The binder covers a mostly helical surface of an HTH arsR-type domain-containing protein from Frondihabitans sp. PAMC 28766, where arginines lie among nonpolar side chains. None of these binders has been made or assayed, so all structures and outcomes are computed.

Target sequence: MSFEKNDSAAPIRAVTDARALRALAHPIRLALIEILSIDGPMTATEAADKVGESPSTCSFHLRQLAQFGFVEEAGGGKGRARPWKMTSIGLAFDPEAAGNEAKIVTATVTRLVRDRQLERYRAWQVNRESYPVKWRKAAIDNEFAFWMTADELDVLGQELETLLTDRFRERLSDPSKRPDGSVPVELLTLGYPMRGLEGGDDK

Starting minibinder, 77 residues: VKYAVLIIVALKDGRNKILYSGPAEERDFDDLDDVVEFVKDIIRRAREEYGDIQPIIDLDTDSKEDKEEFRRRIRGL

Co-folded model of the target and the binder:
Amino acid sequence: MSFEKNDSAAPIRAVTDARALRALAHPIRLALIEILSIDGPMTATEAADKVGESPSTCSFHLRQLAQFGFVEEAGGGKGRARPWKMTSIGLAFDPEAAGNEAKIVTATVTRLVRDRQLERYRAWQVNRESYPVKWRKAAIDNEFAFWMTADELDVLGQELETLLTDRFRERLSDPSKRPDGSVPVELLTLGYPMRGLEGGDDK
Amino acid sequence: VKYAVLIIVALKDGRNKILYSGPAEERDFDDLDDVVEFVKDIIRRAREEYGDIQPIIDLDTDSKEDKEEFRRRIRGL
């Protein structure tokens, strides 16, 4: 999940270094990042309960993430177990990253993130009946196929991002902006050529 | 948990695959020698299956000494 930086929130972190990218290429670490991003600060034991791993495994992975600045222990000074928290509101990856290794690992991390998102979508489909009617009716499941140029698709993508971030960005970093009864809602917007392009792109 | 290993390969057709990411998935490693032999076995099998590959191999551990020794032992894979 990535968004442009906002002055009123902790920044979205651009991850360009191959070593930092490799640290993210672990499914359990992506799971830890997700629950910290959504549920806020929590101890390694609490995280373990949520991801279905042992506290010692989660603690190890949180320490590895901390070496690259993705998470940190929340301050407080007391001698009890401290919660872990995200250091940014989100992460951004550049699919056109410079350097062969960074490019390979960026593609790998991006695929892992997408696979997790698609798994949640499939779980929603299977478990639809367990949700209140209000949520089933609100859920979006549209599909379109249109003819457009690459420039038109680029403009459309920018318009969609602007619409969503203008409306919802502050809720990412500021829980007090979240209305009562709100829950995490995931939106995937995917637009791409349906067919291969003959002879590749001339540019 | 003492070690986590990441093995990614880039294939000739442009795909990238994670061949291993542990210990959270498959294995708890107690000994650096076991980790090294495990990595070597995975790379050997990947070359048998896919031919020419470009591996990216990483070890996470709290032991700086083990990390340095690991790099030395997997050099050239």

Each variant modifies the running best, initially this starting design. Substitutions carry forward only where stated, and residues belong to the binder unless marked as the target's.

## Variant 1

Lys2, in the first strand, grazes target Phe60. What does Lys2Trp do?

Prediction: The variant ranks worse. No reliable binding arrangement emerges, so the contacts offer no explanation.

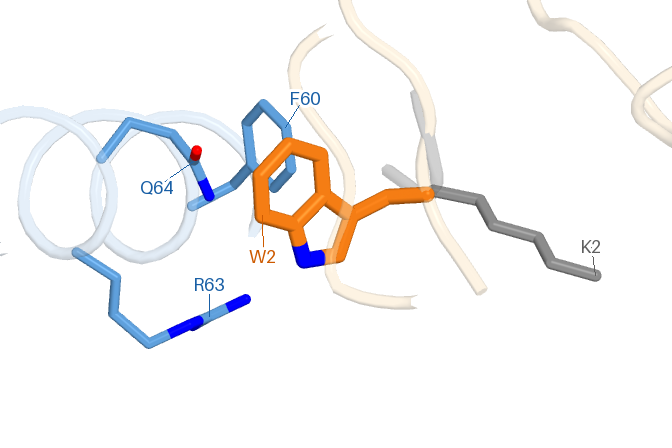
Lys2Trp on the earlier pose, with the old side chain gray, the new orange, and target Phe60, Arg63 and Gln64 blue. Each close-up shows one of several predicted models, with close polar atoms joined by dashes; only those that persist from model to model count as bonds in the text.

## Variant 2

Asp60, in the third strand, forms a salt bridge with target Arg29 and rests against target Gln64. How does Asp60Val fare alongside Lys2Leu?

Prediction: The pair is predicted to be strongly deleterious. The binder's placement becomes uncertain. Losing the charge pair is a plausible cause, but Lys2Leu may contribute.

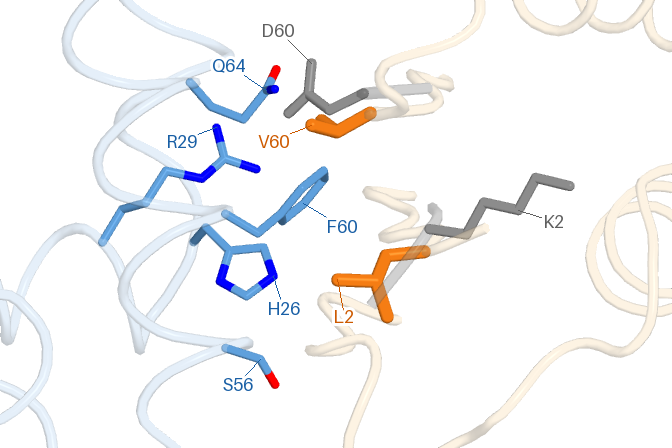
Asp60Val and Lys2Leu with target Arg29, Phe60 and Gln64.

## Variant 3

Loop residue Asp62 pairs with target Arg63. Does lengthening it through Asp62Glu matter?

Prediction: The substitution is predicted to be neutral. Glutamate keeps the salt bridge, suggesting that the loop accommodates either acid.

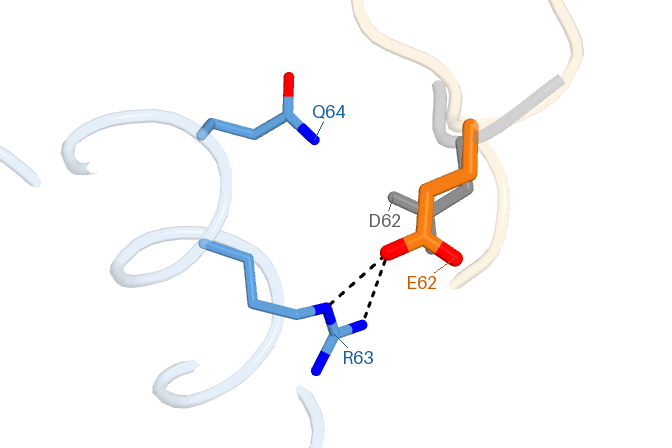
Asp62Glu with target Arg63 and Gln64.

## Variant 4

Loop residue Asn16 lies against target Ile104 and makes a backbone hydrogen bond with target Arg111. What follows from Asn16Gly?

Prediction: The ranking hardly moves. Gly16 has no lasting target contact, and Gln54 loses its hydrogen bond to target Asn100, so these interactions appear dispensable.

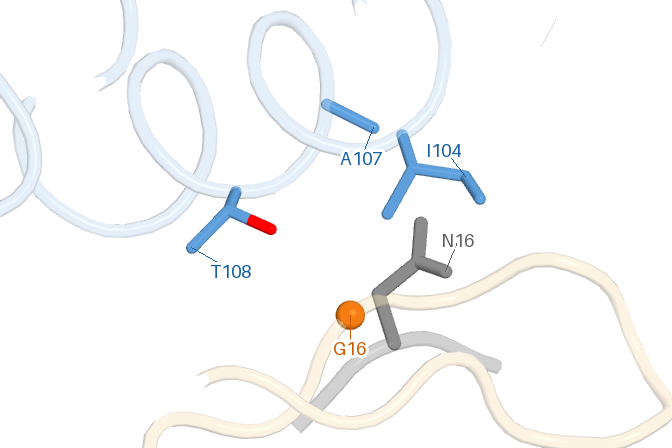
Asn16Gly with target Ile104, Ala107 and Thr108.

## Variant 5

Glu26, in the second strand, has no regular partner on the target. What happens with Glu26Thr?

Prediction: Predicted affinity rises sharply, making this the running best. The binder shifts, and Thr26 settles against target His26 and Pro27. Ile18 and Ser21 reach target Ile104, and the Gly22 backbone hydrogen-bonds to target Arg111. Asn16 loses its contacts, and Ile18 leaves target Thr108. Threonine is small, uncharged and suited to strands, which may permit a closer fit.

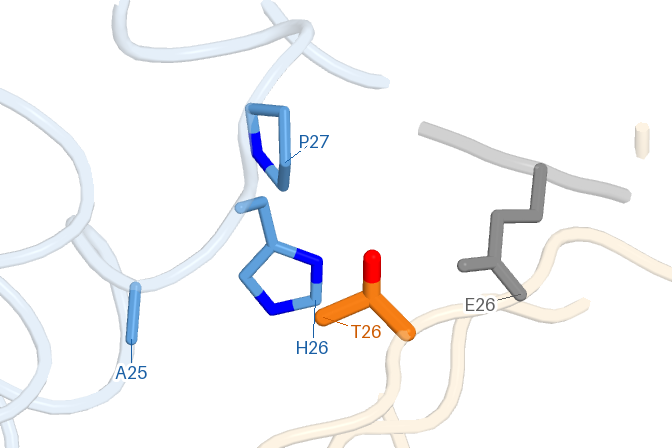
Glu26Thr, with the old binder laid onto the new pose, beside target Ala25, His26 and Pro27.

## Variant 6

Loop residue Thr61 only brushes target Phe60. What comes of removing a methyl group with Thr61Ser?

Prediction: The variant ranks far worse. Ser61 skims target Phe60, Gln64 and Gln67. The binder moves, trading several nonpolar contacts and separating Ile8 from target Val105. Threonine's branch may help shape the loop.

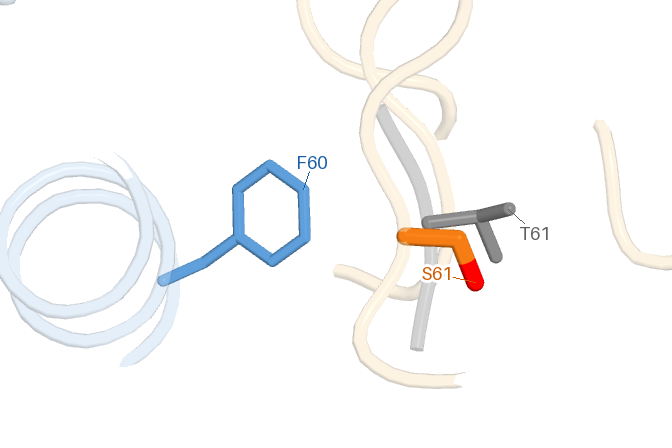
Thr61Ser with target Phe60.

## Variant 7

Loop residue Lys17 lacks a stable target contact, while Asp60 pairs with target Arg29. How do Lys17Ile and Asp60Glu fare together?

Prediction: The predicted effect is strongly negative. No dependable complex emerges, although position 60 stays acidic. Length may matter there, but Lys17Ile could also be responsible.

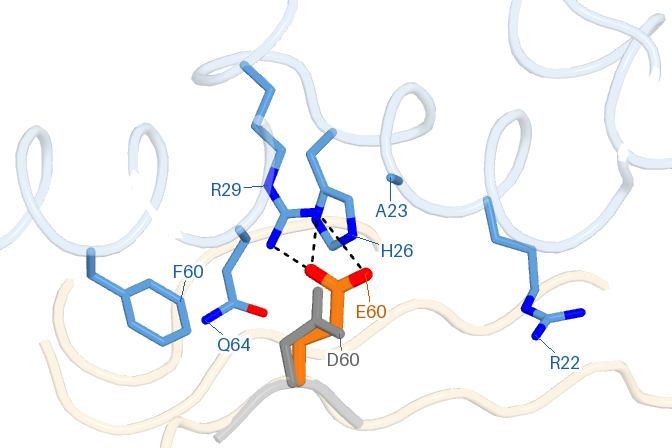
Asp60Glu with target Arg29, Phe60 and Gln64.

## Variant 8

Leu6, in the first strand, sits against target Arg22 and Ala25. What does Leu6Val change?

Prediction: Predicted affinity falls. Val6 only grazes those residues and target His26. Asp60 gains packing against target Arg29, but Ile18 and Ser21 leave target Ile104. Valine is probably too short to fill leucine's space.

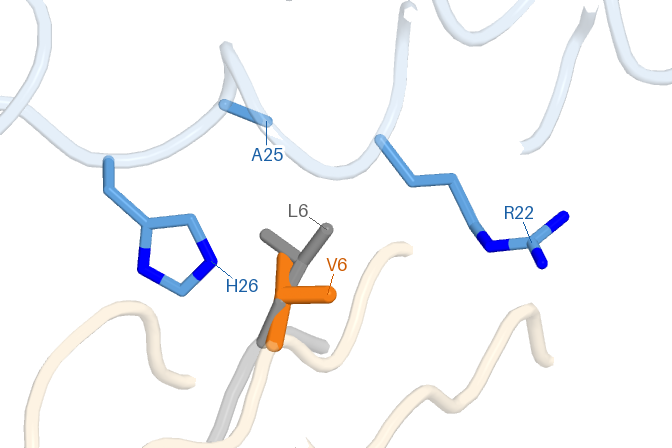
Leu6Val with target Arg22, Ala25 and His26.

## Variant 9

Ala4, in the same strand, meets target Phe60. How does Ala4Leu compare?

Prediction: It ranks far worse. The binder cannot be placed with confidence, perhaps because leucine crowds a spot sized for a methyl group.

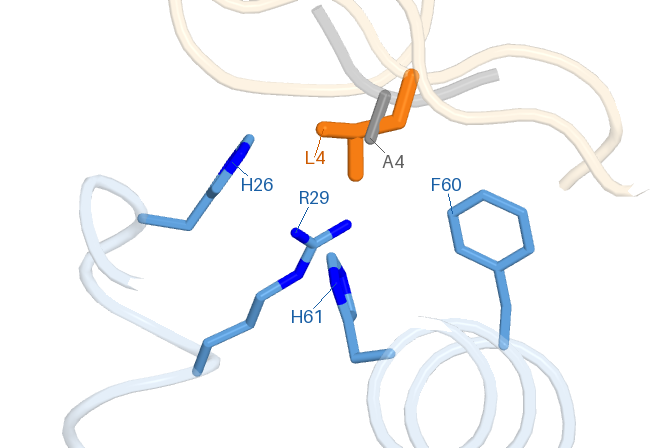
Ala4Leu with target His26, Arg29, Phe60 and His61.

## Variant 10

Asp60 contacts target Arg29 and Gln64. What is the effect of Asp60Lys alone?

Prediction: The substitution is predicted to be highly deleterious. No convincing pose remains. Lysine cannot pair with arginine and probably repels it.

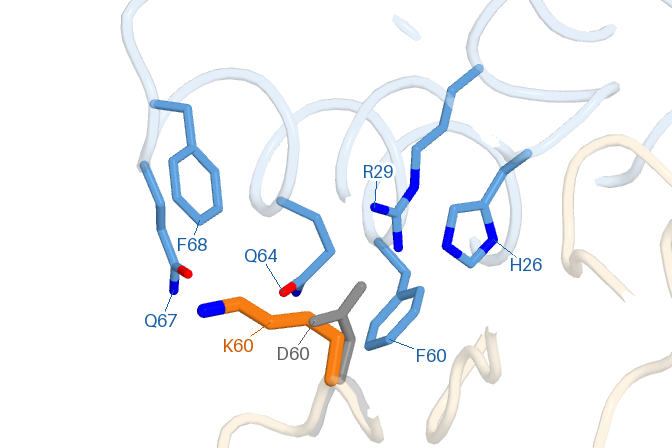
Asp60Lys on the earlier pose, with target Arg29, Phe60 and Gln64.

## Variant 11

Pro23, in the second strand, makes no sustained target contact, while Asp62 pairs with target Arg63. What do Pro23Gln and Asp62Asn do?

Prediction: The predicted effect is negative. Both new residues touch the target only lightly, and the salt bridge disappears. Ser21 also parts from target Ile104, and Gly22 from target Arg111. The missing charge may matter, though neither substitution is isolated.

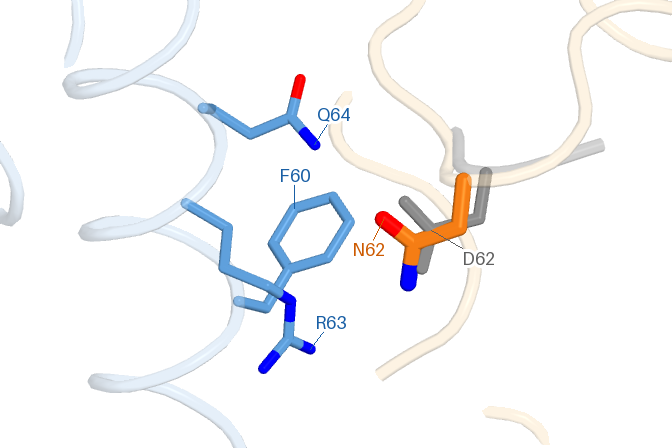
Asp62Asn with target Phe60, Arg63 and Gln64.

## Variant 12

Asp58, in the third strand, lies against target Arg22 and forms a salt bridge with it. How does Asp58Leu fare?

Prediction: Predicted affinity falls steeply. Leucine keeps the packing without the salt bridge, and Ser21 leaves target Ile104. Nonpolar contact alone seems insufficient beside this arginine.

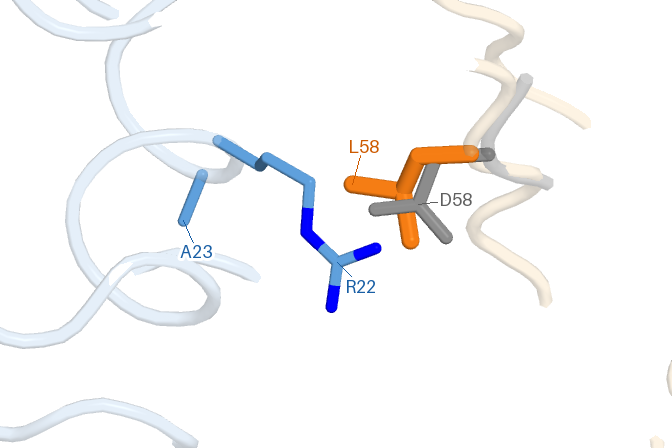
Asp58Leu with target Arg22 and Ala23.

## Variant 13

Lys17 sits in a loop with no consistent target partner. What does the charge reversal Lys17Glu bring?

Prediction: The variant ranks better and becomes the running best. Glu17 has no consistent partner either, so direct contacts do not explain the gain.

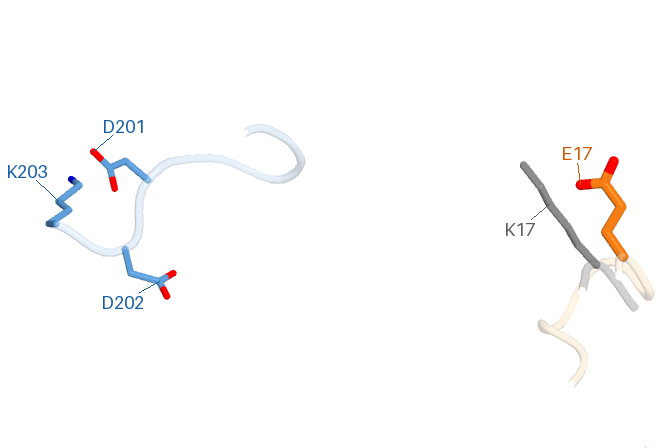
Lys17Glu with target Asp201, Asp202 and Lys203.

## Variant 14

Val1, at the chain's start, rests on target Thr57 and Phe60, and Asp62 pairs with target Arg63. What follows from Val1Gln with Asp62Tyr?

Prediction: Together they rank far worse. The binding arrangement is unresolved. Losing the nonpolar side chain, the acid or both could account for this.

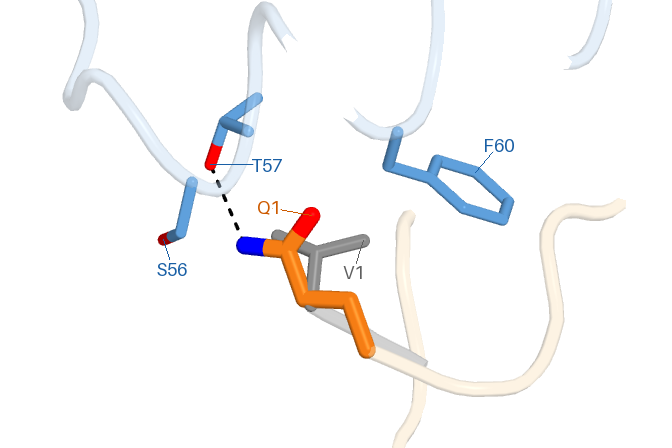
Val1Gln with target Ser56, Thr57 and Phe60.

## Variant 15

Ala24, in the second strand, lightly touches target Thr108 and Arg111. What does Ala24Val do?

Prediction: The predicted effect is large and negative. Val24 holds no target contact, and the binder shifts. Some starting contacts return, but Thr26 leaves target His26 and Pro27, and Asp28 loses a hydrogen bond to target His61. The extra bulk may disfavor the fit gained with Thr26.

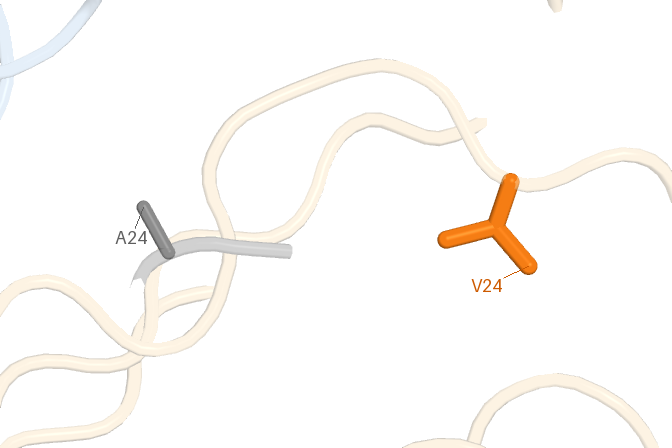
Ala24Val, with the old binder laid onto the new pose and no target residue near enough to draw.

## Variant 16

Ala10, in the first strand, lies against target Ile104, and Asp58 pairs with target Arg22. How do Ala10Thr and Asp58Thr fare?

Prediction: The combination is predicted to be strongly deleterious. Thr10 scarcely meets target Ile104, and Thr58 replaces the salt bridge with a hydrogen bond. The binder shifts, losing the Thr26 and Asp28 contacts. A need for charge at position 58 would agree with Asp58Leu, but Ala10Thr may share the blame.

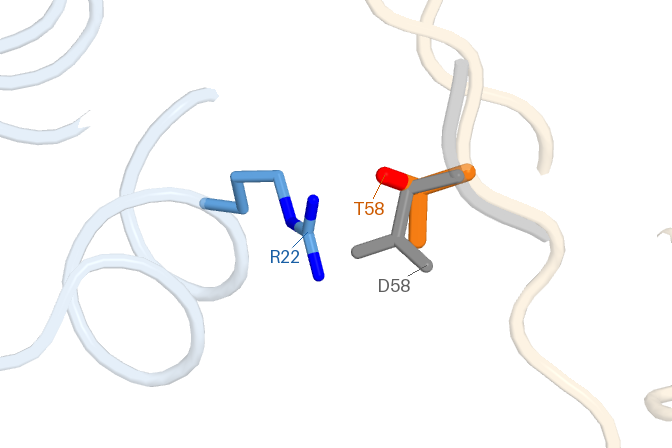
Asp58Thr with target Arg22.

## Variant 17

Ser21, in the second strand, now hydrogen-bonds to target Thr108 and Arg111, while Asp41, in the first helix, has no lasting target contact. What happens with Ser21Pro and Asp41Glu?

Prediction: The pair is predicted to be beneficial, and both carry forward. Pro21 nestles against target Ile104 and Ala107, while Glu41 gains no partner. Proline's nonpolar ring plausibly suits this patch, although the two effects cannot be separated.

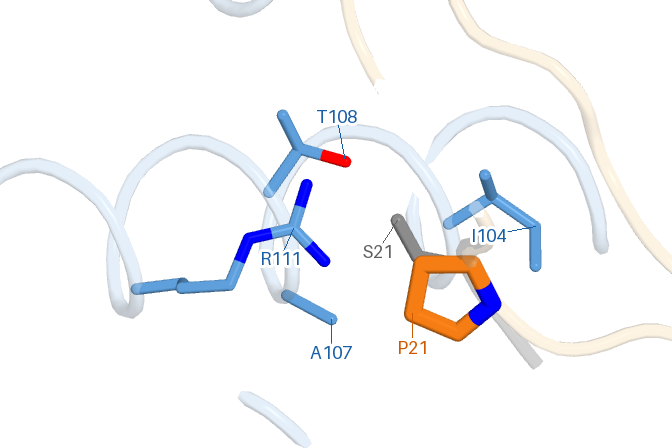
Ser21Pro with target Ile104, Ala107, Thr108 and Arg111.

## The overall best

Variant 17 is the overall best, carrying Lys17Glu, Ser21Pro, Glu26Thr and Asp41Glu. It ranks far better than the start, and its interface is predicted with confidence.

Final sequence: VKYAVLIIVALKDGRNEILYPGPAETRDFDDLDDVVEFVKEIIRRAREEYGDIQPIIDLDTDSKEDKEEFRRRIRGL

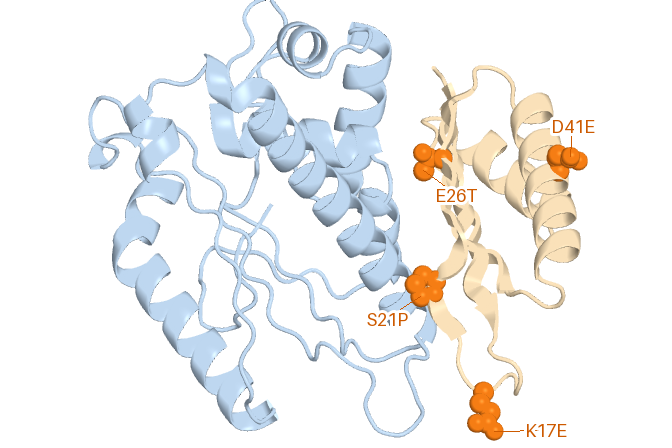
The final complex, with the target pale blue, the binder pale orange and the substituted side chains as orange spheres.

## What this target wants

The predictions favor acids at binder positions 58, 60 and 62, facing target Arg22, Arg29 and Arg63 respectively. Aspartate is the best-supported choice at 58 and 60, while either acid serves at 62.

They also favor closely sized nonpolar side chains: Ala4 against target Phe60, and Leu6 against target Arg22 and Ala25. Val1 adds contact with target Thr57 and Phe60, while Ile8, Ala10 and Pro21 cover the target helix from Ile104 to Thr108, though no variant isolates their contributions.

The largest predicted gain comes from threonine at 26, beside target His26 and Pro27. In the final model, hydrogen bonds from the Gly22 backbone to target Arg111 and from Asp28 to target His61 flank this contact. Glutamate is preferred over lysine at 17, for reasons that remain unclear.

The predictions argue against removing the interface acids, enlarging Ala4 or Ala24, and trimming Leu6 or Thr61. Even light contact with the target, as at 24 and 61, does not mean a position is free to change.